User: How can a small protein hold onto a helical surface where methionine, leucine and tryptophan lie among charged and polar side chains? The target is a rubrerythrin diiron-binding domain-containing protein from Paenibacillaceae, possibly just one domain, and the binder is a 64-residue minibinder.

Target: MPQPGLANWPYHRSSDMVITLIQQSIQGERNDELFYDFLIKLAPTPQEKEVITGIRDDERKHRAMFRTLYTQLTGKAPAVADGAPEQLPASYLEGIEKALLGELKAFEKYRTIYLHINPQYRDWIFEIMTDEIKHAGYYNWLYAKNK

Starting binder: MRERVARLFVKFMETGDDDDYDAFGEAYSAYVEDLVENDGYSRDEAANIVFNVLNRAKKREFGR

The predicted pose of the binder on its target:
Amino acid sequence: MPQPGLANWPYHRSSDMVITLIQQSIQGERNDELFYDFLIKLAPTPQEKEVITGIRDDERKHRAMFRTLYTQLTGKAPAVADGAPEQLPASYLEGIEKALLGELKAFEKYRTIYLHINPQYRDWIFEIMTDEIKHAGYYNWLYAKNK
Amino acid sequence: MRERVARLFVKFMETGDDDDYDAFGEAYSAYVEDLVENDGYSRDEAANIVFNVLNRAKKREFGR
Repeated sequence: MPQPGLANWPYHRSSDMVITLIQQSIQGERNDELFYDFLIKLAPTPQEKEVITGIRDDERKHRAMFRTLYTQLTGKAPAVADGAPEQLPASYLEGIEKALLGELKAFEKYRTIYLHINPQYRDWIFEIMTDEIKHAGYYNWLYAKNK
Repeated sequence: MRERVARLFVKFMETGDDDDYDAFGEAYSAYVEDLVENDGYSRDEAANIVFNVLNRAKKREFGR
């Protein structure tokens, strides 16, 4: 049977996939906060601490934006889980490398969201997506400074 | 309700705390319901109105 109303909604398929990706992007807050605390504590200079703190603050803002978009798209609060405790990196440099690679992977996910989300929300995704590239640039610089 | 939802949203964006999300969520839902029940909007229209309020508050407070 045809689905009245939904059959004519141009973004129906992208909404389902988009919601899944947004929910993935909300998860893991405790592990993320512990990871940033680890990096900030080990960063050898005030400048590096400041850069990483700014990245953490951006990521908190991004998570808040994703939680808001989830409610906007579904009418419901997202389920949020901390996940299993993750092992911290063995060193500052190892942590920076992990963060760099993570930012690039997140950028690809957010680009997929950007391409499929209702256009009225694209400005928020563009901000989040381009911030990931900015963060990757910072982590690459931090890696170069400390290798 | 508009001022309250905007203020609580900004707070939630600054902290990311679950308590701030809960307070924001309550204000969000209350504002949507008020728009639907008292101003005659559909639920979709109300949600869009609230999103525009949040977006404007975000731009004002964070510059983007």

Expert: It must cover greasy surface while giving buried polar groups partners to replace water. All structures and binding effects here are computed predictions, not laboratory measurements.

User: In the first round, does M13Y/D39E sacrifice binding strength?

Expert: No, predicted strength improves, and this becomes the parent sequence. Tyr13, in the binder's first helix, lies against target Lys61 and Met65 as methionine did, perhaps covering them better with its ring. Binder position 39 has no lasting contact either way, but neither mutation is tested alone.

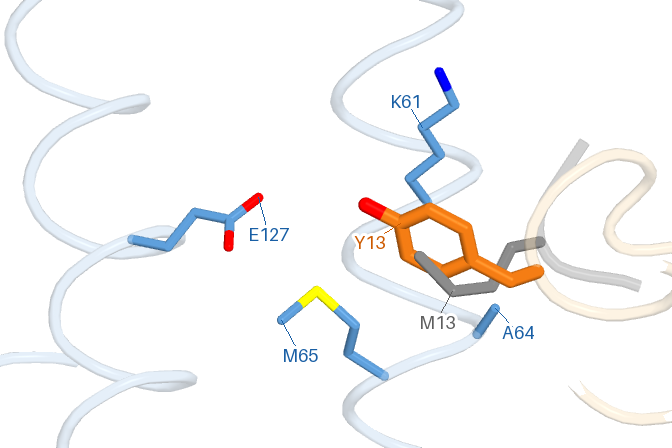
M13Y near target Lys61 and Met65, with the old side chain gray, the new orange and target residues blue. In every panel, a dashed line is a polar contact in that particular model; the text counts only contacts that most of the models share.

User: Is F24P/N55D enhancing, neutral or detrimental for affinity?

Expert: Detrimental, in the prediction. The binder's second helix loses Phe24's packing against target Thr68 and Tyr28's contacts with target Gln72, possibly because proline disturbs helices. Binder Asp55 keeps asparagine's hydrogen bond to target Trp124.

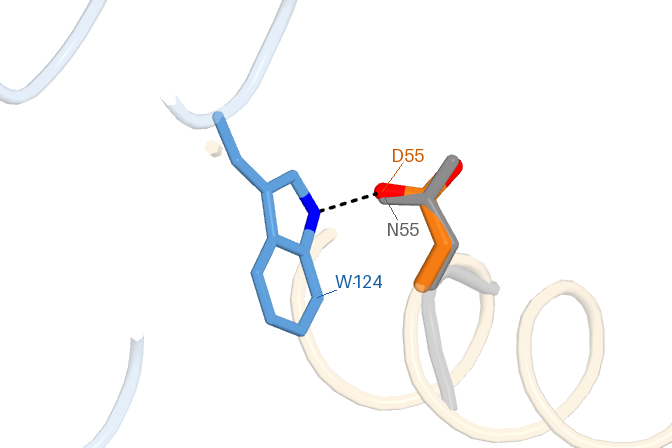
N55D beside target Trp124.

User: With S29H/A47K, would the binder hold on more firmly?

Expert: Yes, it is predicted to, and both mutations join the parent sequence. Lys47, in the binder's third helix, keeps alanine's backbone hydrogen bond to target Gln72 and adds one to that residue's backbone. Binder His29 grazes target Thr71 and Gly75, where serine had no stable contact. Either could contribute.

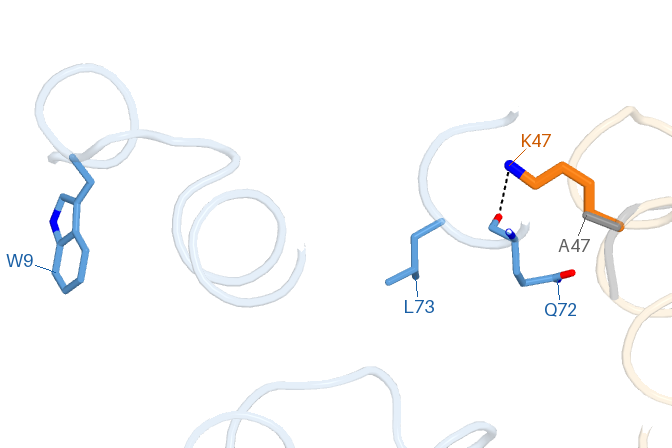
A47K near target Gln72 and Leu73.

User: Is H29N/N55S a favorable change?

Expert: It is predicted to be neutral, so the parent sequence stays. Binder Asn29 still brushes target Gly75, and Ser55 preserves the hydrogen bond to target Trp124, which several small polar side chains can apparently supply.

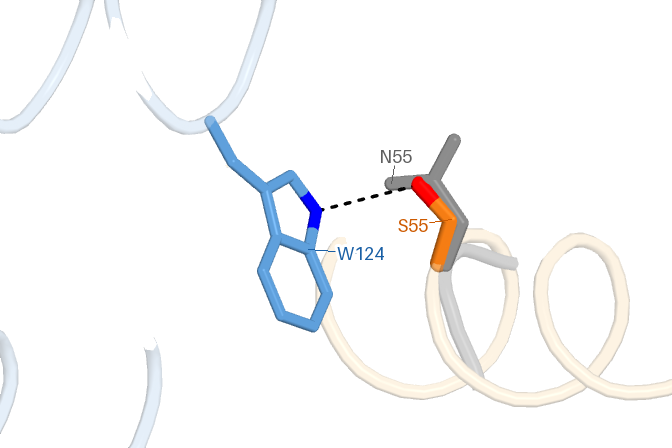
N55S beside target Trp124.

User: Would N48S tighten or loosen the grip?

Expert: Tighten it, in the model, and the mutation is carried forward. Binder Ser48 keeps the hydrogen bond to target Gln120 and adds one through the backbone. Binder Tyr21 gains a bond to target Arg67's backbone, while Tyr28 and His29 settle against target Gln72 and Gly75, respectively. A smaller side chain may let the helices seat more closely.

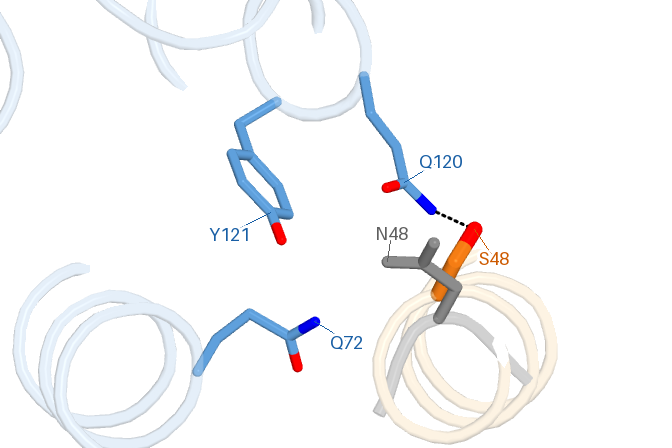
N48S near target Gln72, Gln120 and Tyr121.

User: Does H29T cost binding strength?

Expert: Yes, predicted strength falls. Binder His29 rests against Gly75 in a target loop, and the shorter threonine seems unable to reach it.

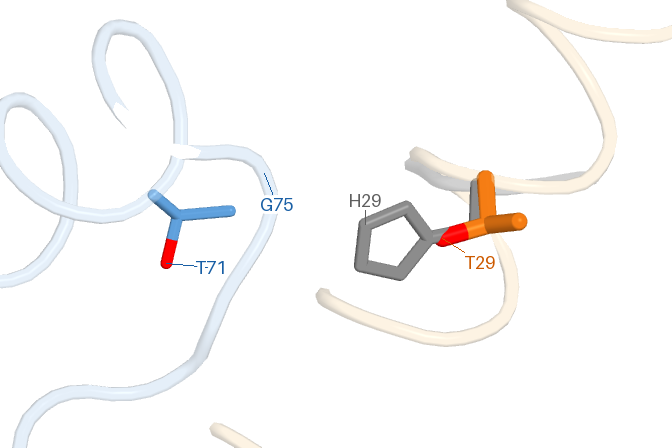
H29T near target Thr71 and Gly75.

User: How would you classify K58V's effect on affinity?

Expert: Strongly detrimental, as modelled. Binder Lys58 lays its hydrocarbon stem across target Met65 and Trp124 and forms a salt bridge with target Glu127. Valine lacks both the reach and the charge, a plausible cause, though the model cannot place this variant reliably.

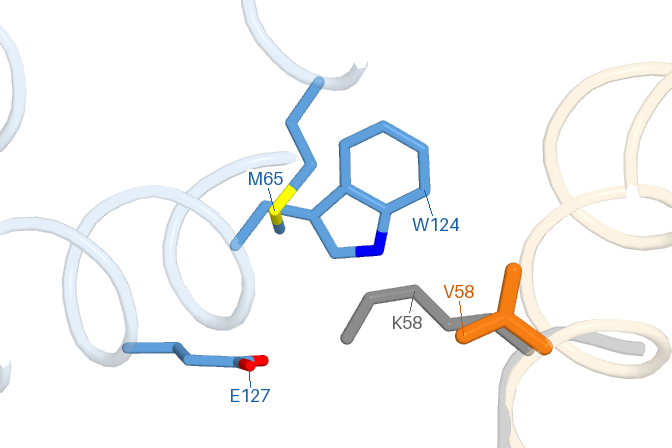
K58V near target Met65, Trp124 and Glu127.

User: Would Y13R/R64S give a firmer hold?

Expert: No, the predicted hold is far weaker. Binder Arg13 keeps tyrosine's packing partners and pairs with target Glu127, but brings positive charge close to target Lys61. At the binder's tail, Ser64 gives up arginine's packing and salt bridge with target Glu127. Both the repulsion and the lost anchor could matter.

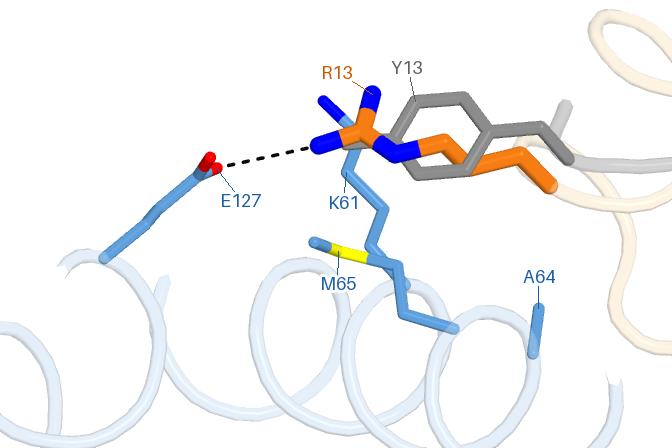
Y13R near target Lys61, Met65 and Glu127.

User: Could you say whether F51T favors binding?

Expert: It is predicted to be highly unfavorable. Phe51, in the binder's third helix, nestles among target Leu69, Gln72, Gln120, Tyr121 and Trp124. Threonine retains packing only against Tyr121, and its hydrogen bond to Gln72 apparently cannot repay the loss of a buried ring.

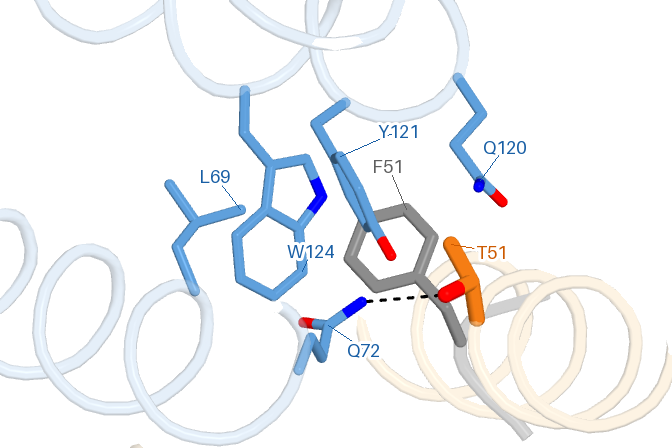
F51T among target Leu69, Gln72, Tyr121 and Trp124.

User: Does S48D/K58A tighten or loosen the grip?

Expert: It greatly loosens the modelled grip. Binder Ala58 loses lysine's packing and salt bridge, while Asp48 still bonds to target Gln120 but lacks serine's backbone bond. The K58V round suggests that removing lysine contributes, though this pair cannot separate the effects.

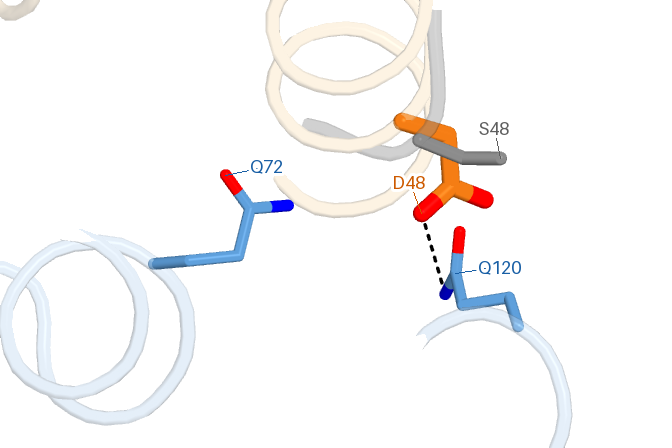
S48D near target Gln72 and Gln120.

User: Does Y13D/K47T sacrifice strength?

Expert: Yes, predicted strength drops sharply. Binder Asp13 gains a salt bridge to target Lys61 but surrenders tyrosine's packing there and on target Met65. Binder Thr47 keeps only its backbone bond to target Gln72. A new charge pair seems poor compensation for what the longer side chains supplied.

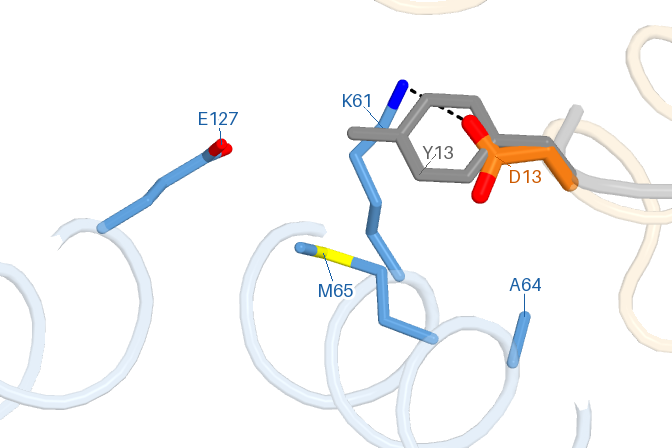
Y13D near target Lys61 and Met65.

User: Classify D18W/S48Y: enhancing, neutral or detrimental?

Expert: Severely detrimental to computed affinity. Binder Trp18 trades a salt bridge with target Arg67 for packing against target Arg67, Pro78 and Val80 and a hydrogen bond to target Glu29. Binder Tyr48 leans on target Gln120 without serine's hydrogen bonds. Added bulk apparently cannot replace these polar links.

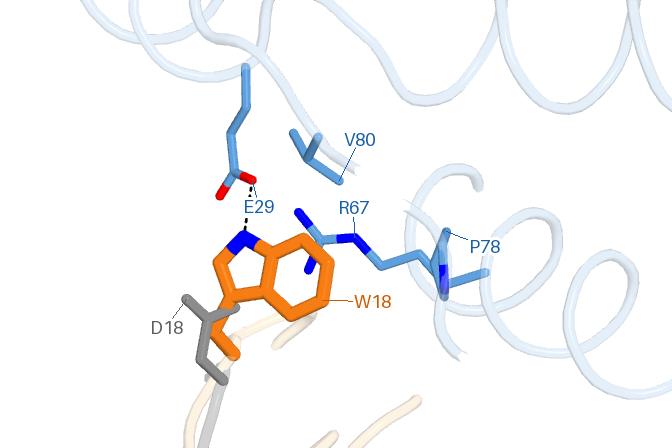
D18W near target Glu29, Arg67, Pro78 and Val80.

User: Would a binder carrying F12Y/K58N hold on more firmly?

Expert: No, it is expected to hold far less firmly. Tyrosine adds a hydroxyl to the binder ring lying against target Ala64 and Arg67, and asparagine removes the charge that pairs with target Glu127. No dependable arrangement emerges, so the new contacts are unknown.

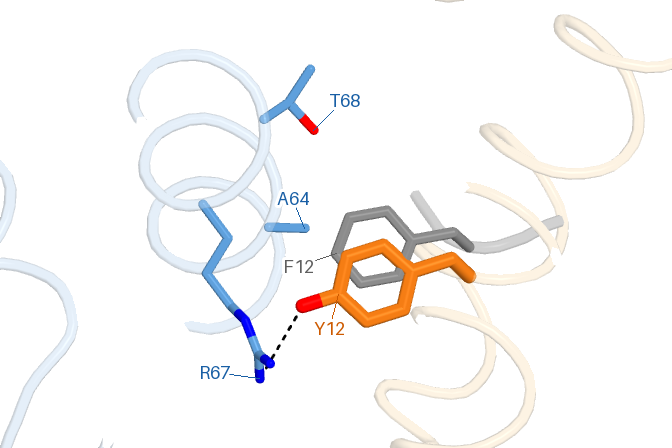
F12Y near target Ala64, Arg67 and Thr68.

User: Is Y21S/R64N favorable?

Expert: No, the prediction is unfavorable. Binder Tyr21 covers target Arg67, Ala77 and Pro78 and hydrogen-bonds to target Thr71 and Arg67's backbone, whereas serine merely skims Arg67. Binder Asn64 reduces the salt bridge with target Glu127 to a hydrogen bond. Either loss could be responsible.

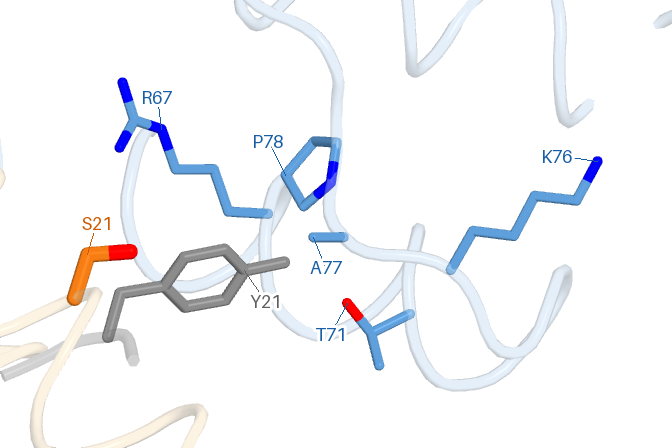
Y21S near target Arg67, Thr71, Ala77 and Pro78.

User: Would F12A make the grip tighter or looser?

Expert: Looser, as computed. The binder's ring rested on target Ala64 and Arg67, but alanine only just reaches Ala64. Binder Phe9 also loses target Thr68, and Tyr21 its bond to target Thr71, suggesting that Phe12 helps position its neighbors.

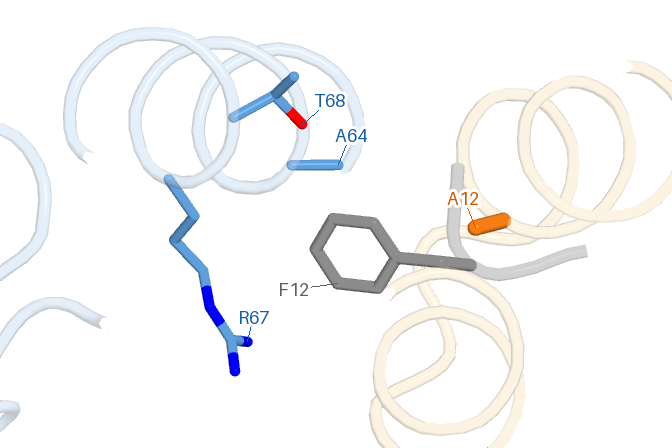
F12A near target Ala64, Arg67 and Thr68.

User: Does F9N/Y21W give up binding strength?

Expert: Yes, the predicted loss is large. Binder Asn9 replaces packing against target Thr68 and Trp124 with a hydrogen bond to Thr68. Binder Trp21 still covers target Arg67 and Pro78 but lacks tyrosine's hydrogen bonds. Both changes may hurt, one uncovering greasy surface and the other leaving polar groups unpartnered.

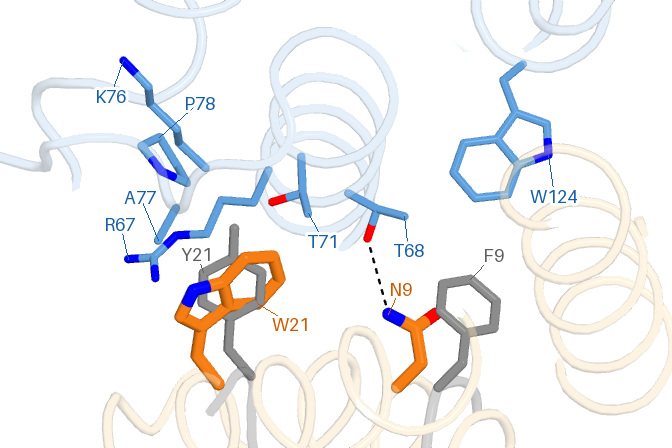
F9N/Y21W near target Arg67, Thr68, Thr71, Pro78 and Trp124.

User: Is F12R/K58R enhancing, neutral or detrimental?

Expert: Very detrimental, by prediction, with no trustworthy bound structure to explain why. Binder Arg12 might be repelled by target Arg67, and Arg58, though still positive, might fit poorly where lysine lay. Neither is tested alone.

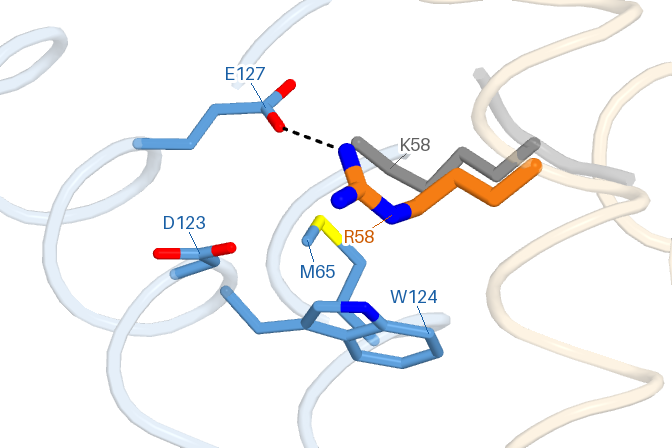
K58R near target Met65, Trp124 and Glu127.

User: Which design comes out best overall?

Expert: The one carrying M13Y/S29H/D39E/A47K/N48S, predicted to bind far better than the start, with a confidently modelled interface.

Final binder: MRERVARLFVKFYETGDDDDYDAFGEAYHAYVEDLVENEGYSRDEAKSIVFNVLNRAKKREFGR

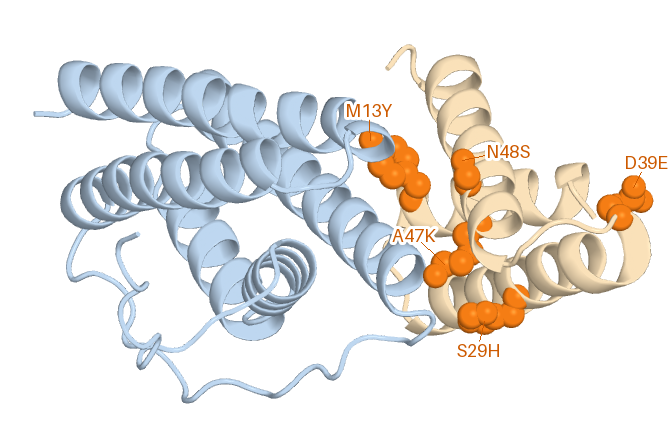
The final complex, with the target pale blue, the binder pale orange and side chains that differ from the start as orange spheres.

User: What does this target want from a binder?

Expert: The predictions favor an aromatic face spread across the binder's three helices: Phe51 beside target Tyr121 and Trp124, Phe9 and Phe24 around target Thr68, Phe12 against target Ala64, and Tyr13 over target Lys61 and Met65. Binder Tyr21 and Tyr28 combine packing with hydrogen bonds to target Thr71 and Gln72, respectively.

Around that face, they favor binder Lys58 for both packing and charge, joined by Arg64 at target Glu127, and Asp18 opposite target Arg67. Binder position 48 suits a small hydrogen-bonding serine at target Gln120, while Lys47 and His29 reach target Gln72 and Gly75.

They disfavor shrinking binder Phe12 or Phe51, or putting short, branched residues at positions 29 and 58. Less certainly, since these mutations come in pairs, they warn against proline in the second helix, bulk at binder position 48, and either charge in place of Tyr13.